# Reading a binder's interface with ADP-ribose pyrophosphatase

A tyrosine sits in a loop of ADP-ribose pyrophosphatase from Bacillota, offering both an aromatic ring to lean on and a hydroxyl for hydrogen bonding. Around it lies the site for our 94-residue minibinder. Every structure here is a model, and each effect on binding comes from computation rather than experiment.

The target sequence, possibly one domain of the enzyme: MSEEVKRIGRDLAYEGTVIKVYKDHMKFANGNTAEWDFIHHDGAAAVVPVMDDGKILMVTQYRNALERDTLEIPAGKLDAPGEPGIECASRELEEETGYRSEHLEWLITLRTTVAFCDEKIDIYVAKNLIPSHQHLDEDEFINVGAYTIAELRKKIYSGEIEDSKTVAALLAYADKYGK

The starting binder: GVTLKEIDEILEKLAEDVAAGKAGQERVIKYAKILGIMLRKRFKKTEKRKDALMALIQIQIAASGDDFDKAEAAKKLDEFIEALKLLKEEEAAQ

Co-folded model of the target and the binder:
């Protein structure tokens, strides 16, 4: 049975560098009210970079939220609201791995945490990778590695890879491309 | 600061571990990262520094995963050594 609900107010509680946190004031058809947490995130793009031998380029990044390194696909926040995801994915691939591609194809789009966050991640597959160092000096040195999809699947199911966009992207890639 | 002697000492360790193949895999990845950090601290942002950093990334790529590509890692190590030589020469000429 569905309930009719409306947002009747939204108050900014905290404005951070990356996210904004709100308190949403909700009203239900029966007259009851509630306060819901809402986190706004401008969105991101990510890429599954496929090397000529079929291995996938991965990056190791320190994630402060977990206080440790994680193994992930290259990804980054949109530079501005409305930036096309494919442009962001292409840029982040080059910045994080030193490789570029002119062959990006959309794979899947994720909403990472729909219960209280509107973050969207557009995910692409990149093929025909070409070494490029135009942006290597703009970021911290990121640990880059190449893995077979079989190795990555094993890491996913053992729990070594926990990052949600990475798990979803790698499994979607494997399923779509028969790997 | 970071000295050329310190860089050369880490390079020697990297070379030993590349030669060790799979047995040296974790140390290859570690020393390539350390060298990348050292180059960024020691040398100015130049095209030659970028070349050296890219060679280090390619060593990590060759050394990652279950299928450590020792021949490719050794090839990229040779490329790094040459890039580092040119980077040192660039600095000395300034």
């Amino acid at each position: 049975m569905s309930e009719e609900v409306k947002r009747i107010g939204r108050d900014l509680a905290y404005e951070g560098t990356v996210i904004k946190v709100y308190k949403d004031h909700m009203k239900f058809a029966n007259g009851n009210t509630a306060e819901w947490d809402f986190i706004h995130h401008d969105g991101a793009a990510a890429v599954v970079p496929v090397m000529d031998d079929g291995k996938i380029l991965m990056v190791t990044q320190y994630r402060n939220a977990l206080e440790r390194d994680t193994l992930e696909i290259p990804a980054g926040k949109l530079d501005a609201p409305g930036e096309p995801g494919i442009e962001c994915a292409s840029r982040e691939l080059e910045e994080e791995t030193g490789y570029r591609s002119e062959h990006l194809e959309w794979l899947i789009t994720l909403r990472t945490t729909v219960a209280f966050c509107d973050e969207k991640i557009d995910i692409y597959v990149a093929k025909n990778l070409i070494p490029s160092h135009q942006h290597l000096d703009e970021d911290e040195f990121i640990n880059v590695g190449a893995y077979t999809i079989a190795e990555l699947r094993k890491k996913i199911y053992s729990g070594e890879i926990e990052d949600s966009k990475t798990v979803a992207a790698l499994l979607a890639y494997a399923d779509k491309y028969g790997k | 600061g970071v000295t050329l002697k310190e860089i050369d000492e880490i390079l020697e360790k990297l070379a030993e571990d590349v030669a060790a193949g799979k047995a040296g895999q974790e140390r290859v990845i570690k020393y390539a990262k350390i060298l990348g950090i050292m180059l960024r601290k020691r040398f100015k942002k130049t095209e030659k520094r970028k070349d050296a950093l890219m060679a280090l990334i390619q060593i990590q790529i060759a050394a990652s995963g279950d299928d450590f590509d020792k021949a490719e890692a050794a090839k990229k190590l040779d490329e790094f050594i040459e890039a580092l030589k040119l980077l040192k020469e660039e600095e000395a000429a300034q």

That tyrosine is the target's Y99. The binder's third helix lies across it and the strand carrying V144, while its second helix meets the target's loop from H133 to F141. Each design adds substitutions to the template, meaning the best binder so far.

## The third helix and its flanking loops

Does Q58E tend to improve or spoil predicted binding? It tends to spoil it. The binder's Q58, on the third helix, hydrogen-bonds to the target's Y99, whereas the glutamate only grazes Y99 and P131. A new hydrogen bond from binder K33 to target N143 apparently does not make up for it.

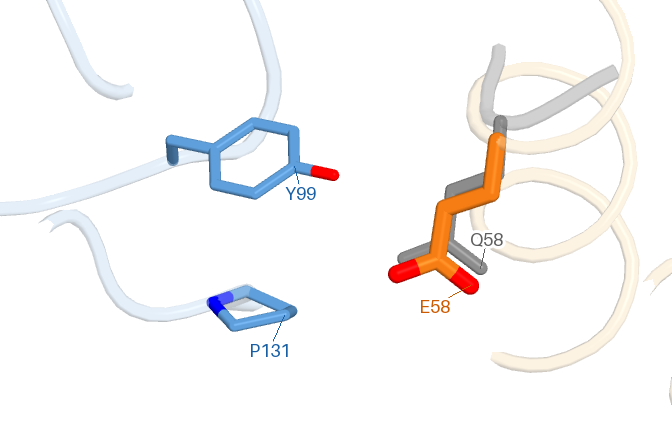
Q58E beside the target's Y99 and P131, with the old side chain gray, the new one orange and target residues blue. Here and below, any dashes link polar atoms that lie close in one sampled model; the text counts only contacts that most of the models share.

Does K45Q+M54F+G65V compromise binding in the model? Yes, severely, and no reliable pose emerges. In the template, helix residue M54 rests against the target's G98, Y99, P131 and L136. In the flanking loops, K45 touches target D137 and G65 skims A146, Y147 and E151. A rigid ring may fit poorly where methionine can bend, but any of the three substitutions could be responsible.

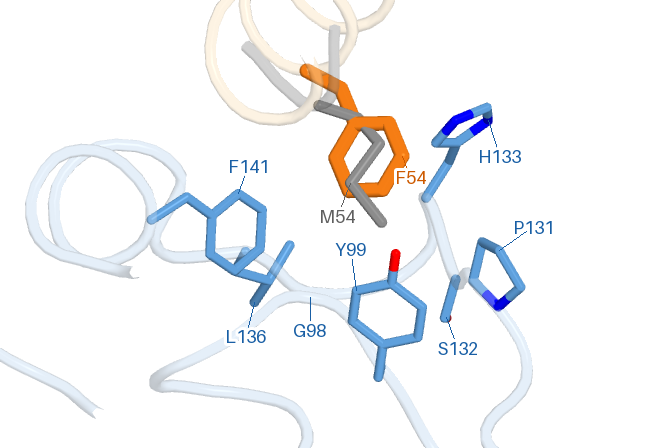
M54F among target residues including G98, Y99, P131 and L136.

Would the M54D variant be expected to bind less well than the template? Yes, weaker binding is predicted. The aspartate leaves methionine's largely nonpolar patch to hydrogen-bond with the target's H133. The binder shifts, and its D51 loses the bond to that same histidine. A short, charged side chain seems a poor cover for the patch.

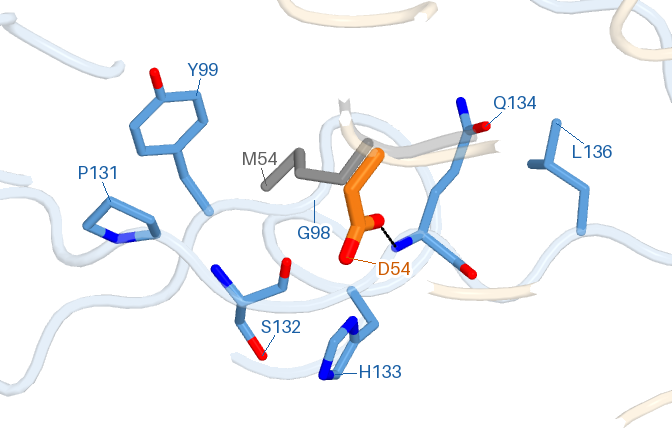
M54D with the target's Y99, P131, H133 and their neighbors.

Is G24A+G36N+D66E likely to help or hurt? It is predicted to help. In the loop after the third helix, E66 keeps aspartate's backbone hydrogen bond to the target's E151, still close to that like charge, and its longer side chain adds a salt bridge to K154. A24, in another loop, makes no lasting contact, and N36, on the second helix, just brushes target Q134. The salt bridge is a plausible explanation, though the substitutions are not tested separately. All three enter the template.

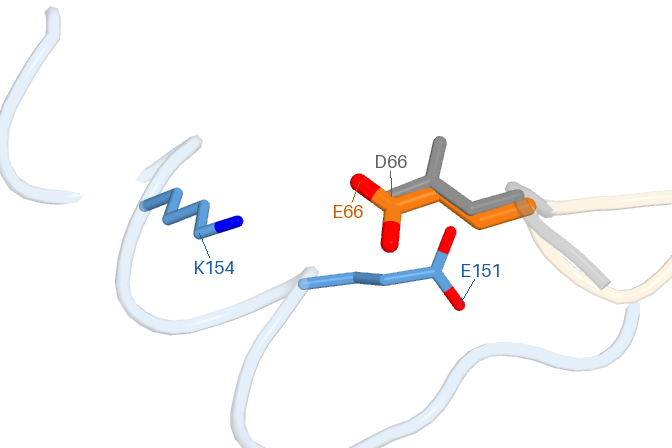
D66E with the target's E151 and K154.

Does E47Q+I61A+G65R compromise predicted binding? Yes, heavily, leaving no trustworthy pose. The template's I61, on the third helix, nestles among the target's M51, L57, Y99 and V144, while binder E47 and G65 make only glancing contacts. Alanine would leave that hydrophobic cluster underfilled, though an arginine replacing a flexible loop glycine could also do harm.

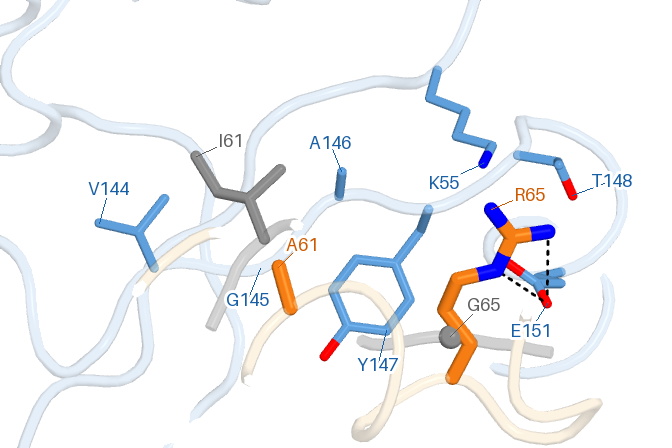
I61A and G65R near the target's K55, V144, Y147 and E151.

Should we expect E47K+I57Y+Q58Y to bind less well than the template? Yes, far less well, and the model cannot place it with confidence. All three positions are on the third helix. E47 hardly reaches the target's H133, but I57 lies against Q134 and V144, and Q58 bonds to Y99. Two adjacent tyrosines may be too bulky here, although the charge reversal cannot be ruled out.

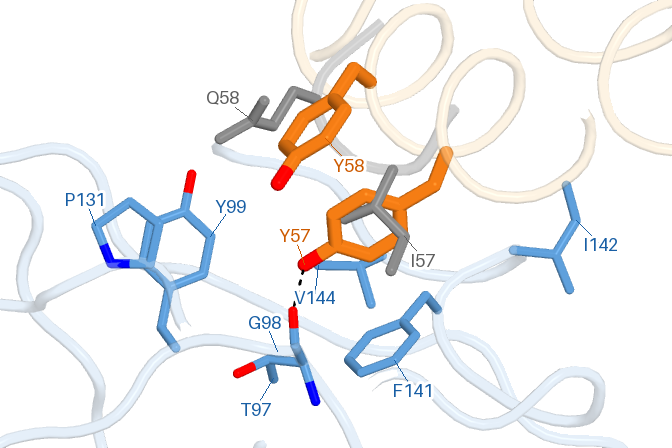
I57Y and Q58Y near the target's Y99, P131 and V144.

## Along the target's histidine and acidic loop

Does R40M+R49T+I61A improve or spoil the modelled binding? It spoils it badly, with no dependable pose. The binder's R40, on the second helix, hydrogen-bonds to the target backbone at D137, E138 and E140, which methionine's side chain cannot do. Threonine cannot supply the salt bridge from binder R49 to target E138, and I61 is again cut short. Both designs containing I61A fare very poorly, but neither isolates it.

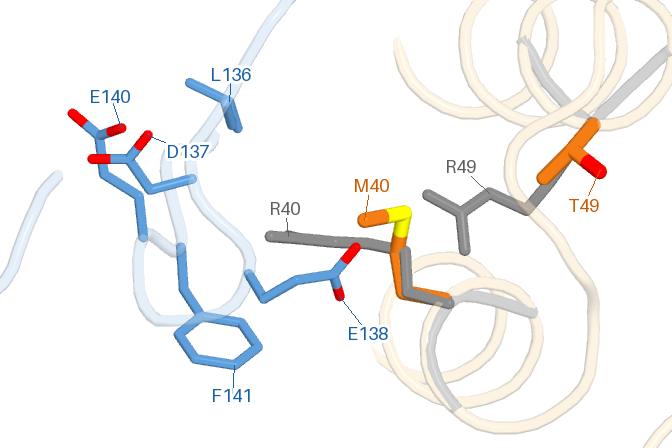
R40M and R49T, laid onto the earlier design's pose, beside the target's L136, D137, E138, E140 and F141.

Is predicted binding compromised by E47T? Yes, it is. The binder's E47 only skims the target's H133, and threonine makes no lasting contact. Elsewhere, binder M54 loses touch with target Y99 and binder I57 with Q134, while contacts along the acidic loop rearrange. The effect may be indirect, perhaps because branched threonine suits a helix less well than glutamate.

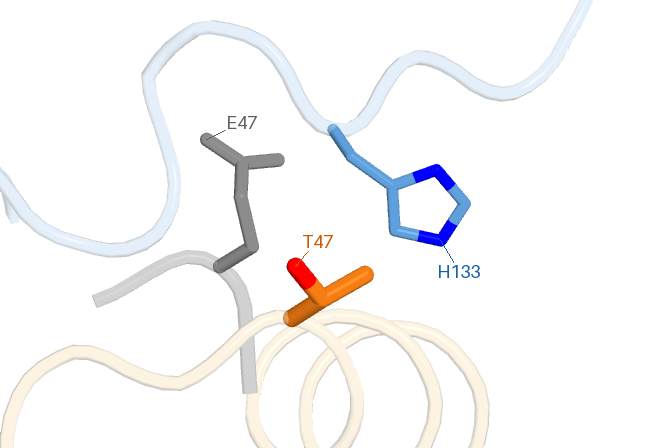
E47T near the target's H133.

Would K45E+Q58E be expected to bind less well than the template? No, better binding is predicted. This time E58 keeps the hydrogen bond to the target's Y99. Loop position 45 trades faint contact with target L136 and E138 for faint contact with H135, and binder D67 gains a salt bridge to target K55. Since Q58E alone was unfavorable in the starting binder, its effect may depend on context, or K45E may outweigh it. Both join the template.

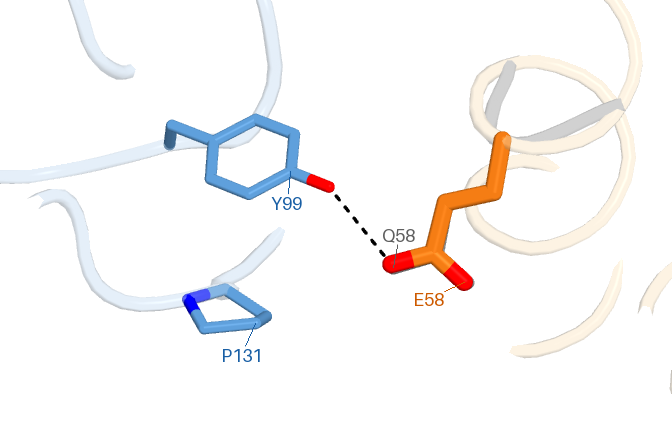
Q58E with the target's Y99 and P131.

## The target's strand and the neighboring phenylalanine

Does Q60H tend to raise or lower predicted affinity? It lowers it sharply, and no convincing pose remains. From the third helix, the binder's Q60 lies against the target's N143 and hydrogen-bonds to both that residue and the V144 backbone. Histidine is polar too, but its stiff ring probably cannot reproduce the reach and geometry of glutamine's amide.

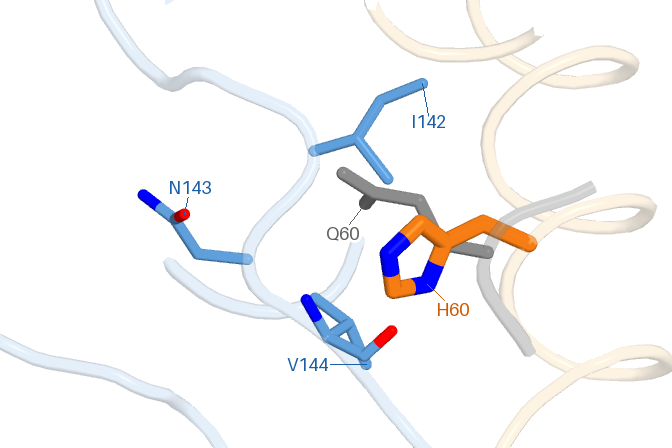
Q60H beside the target's I142, N143 and V144.

Does K33G+R40K compromise binding in the model? No, predicted binding is about the same. On the second helix, glycine gives up K33's packing against the target's F141 and N143, retaining just a trace of contact with the latter. K40 keeps arginine's hydrogen bond to the target's E140 backbone but loses D137 and L136. Either both substitutions are harmless or their effects cancel, and the template stays as it is.

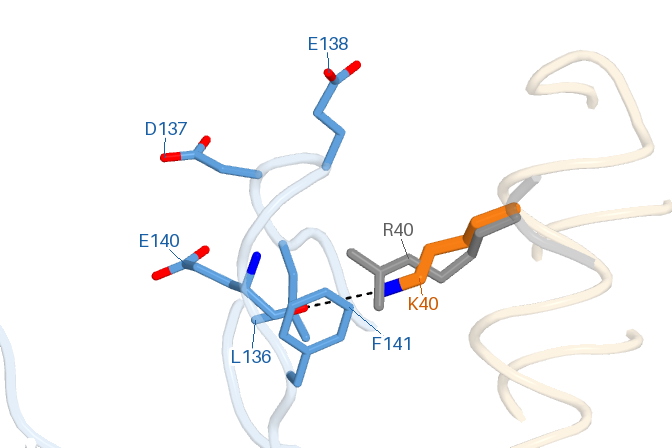
R40K beside the target's L136, D137, E138, E140 and F141.

Would R40K alone be expected to weaken binding? Yes, weaker binding is predicted. Here the lysine holds no lasting contact, and binder Q60 also loses its hold on target N143 and V144. Arginine's broad guanidinium group can bond to several backbone carbonyls at once, which likely explains why lysine is an incomplete replacement in both designs.

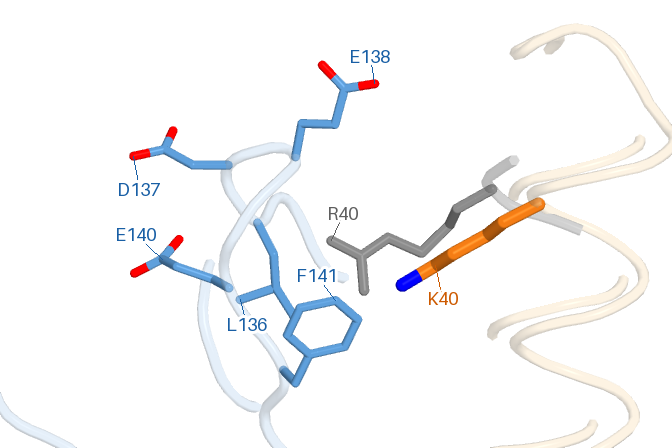
R40K with the target's loop residues L136, D137, E138, E140 and F141.

Does I57P improve or spoil binding in the model? It spoils it by a wide margin. The binder's I57 sits against the target's Q134 and V144, while proline only grazes T97, I142 and V144. Proline also lacks the backbone NH that a helix uses, so it may distort the third helix at the heart of the interface.

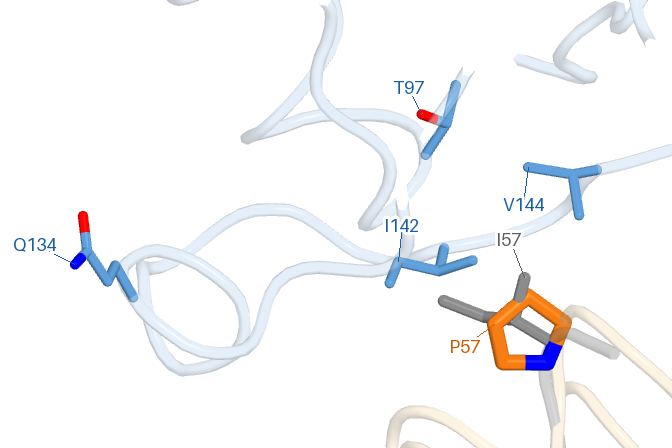
I57P among the target's T97, Q134, I142 and V144.

Does K33R+I37Q compromise predicted binding? Yes, it does. On the second helix, R33 leaves the target's F141 and N143 for a salt bridge with its D69. Q37 still touches F141, but a polar amide is probably a poorer partner for that ring than isoleucine. Whichever substitution is responsible, the new salt bridge does not deliver a net gain.

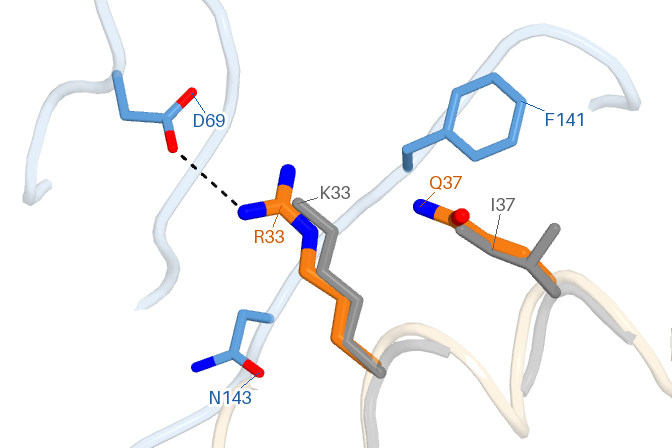
K33R and I37Q near the target's D69, F141 and N143.

Would K33G alone be expected to weaken binding? No, better binding is predicted. Glycine again sheds lysine's packing on the target's F141 and N143, but now binder I29 settles against N143 and binder S64 against Y147. Binder R40 loses its bond to the D137 backbone. Removing a long side chain may let the binder seat more snugly, and this gain may have offset R40K when the two were paired. K33G joins the template.

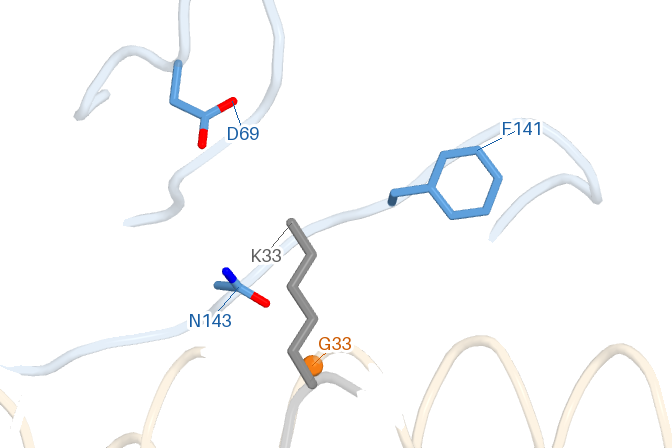
K33G near the target's D69, F141 and N143.

## What this target wants

The best design overall carries G24A+K33G+G36N+K45E+Q58E+D66E. It has a confidently modelled interface and is predicted to bind far better than the starting binder.

Its sequence: GVTLKEIDEILEKLAEDVAAGKAAQERVIKYAGILNIMLRKRFKETEKRKDALMALIEIQIAASGEDFDKAEAAKKLDEFIEALKLLKEEEAAQ

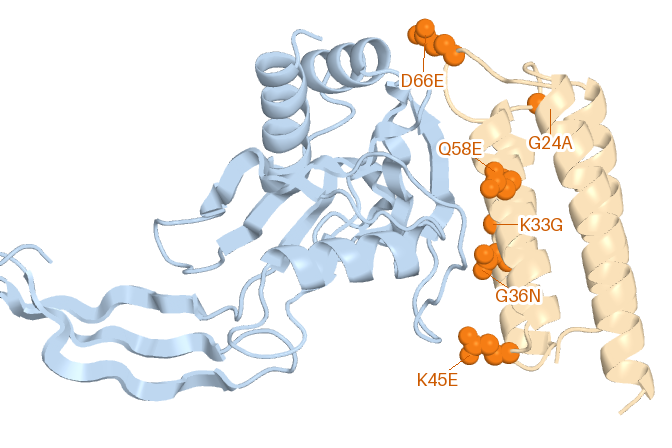
The whole final complex, with the target pale blue, the binder pale orange and side chains that differ from the start as orange spheres.

The predictions favor a nonpolar core on the binder's third helix: M54 over the target's G98, Y99 and P131, I57 against V144, and I61 among M51, L57, Y99 and V144. On the second helix, binder I37 covers the target's F141.

Around that core, they favor well-placed hydrogen bonds: binder R40 to the acidic loop's backbone, Q60 to N143 and V144, D51 to H133, and glutamine or glutamate at 58 to Y99. Glycine is preferred over lysine at binder position 33. Glutamates at 45 and 66 belong to improved designs, but neither is tested alone. In the final model, binder D67 pairs with target K55, while E66's bridge to K154 is no longer seen.

The substitutions to avoid, going by the predictions, are aspartate at 54, proline at 57, histidine at 60, threonine at 47 and lysine at 40. Aromatic rings at 54, 57 or 58, alanine at 61 and larger residues at 65 also warrant caution, though that evidence comes only from combined substitutions.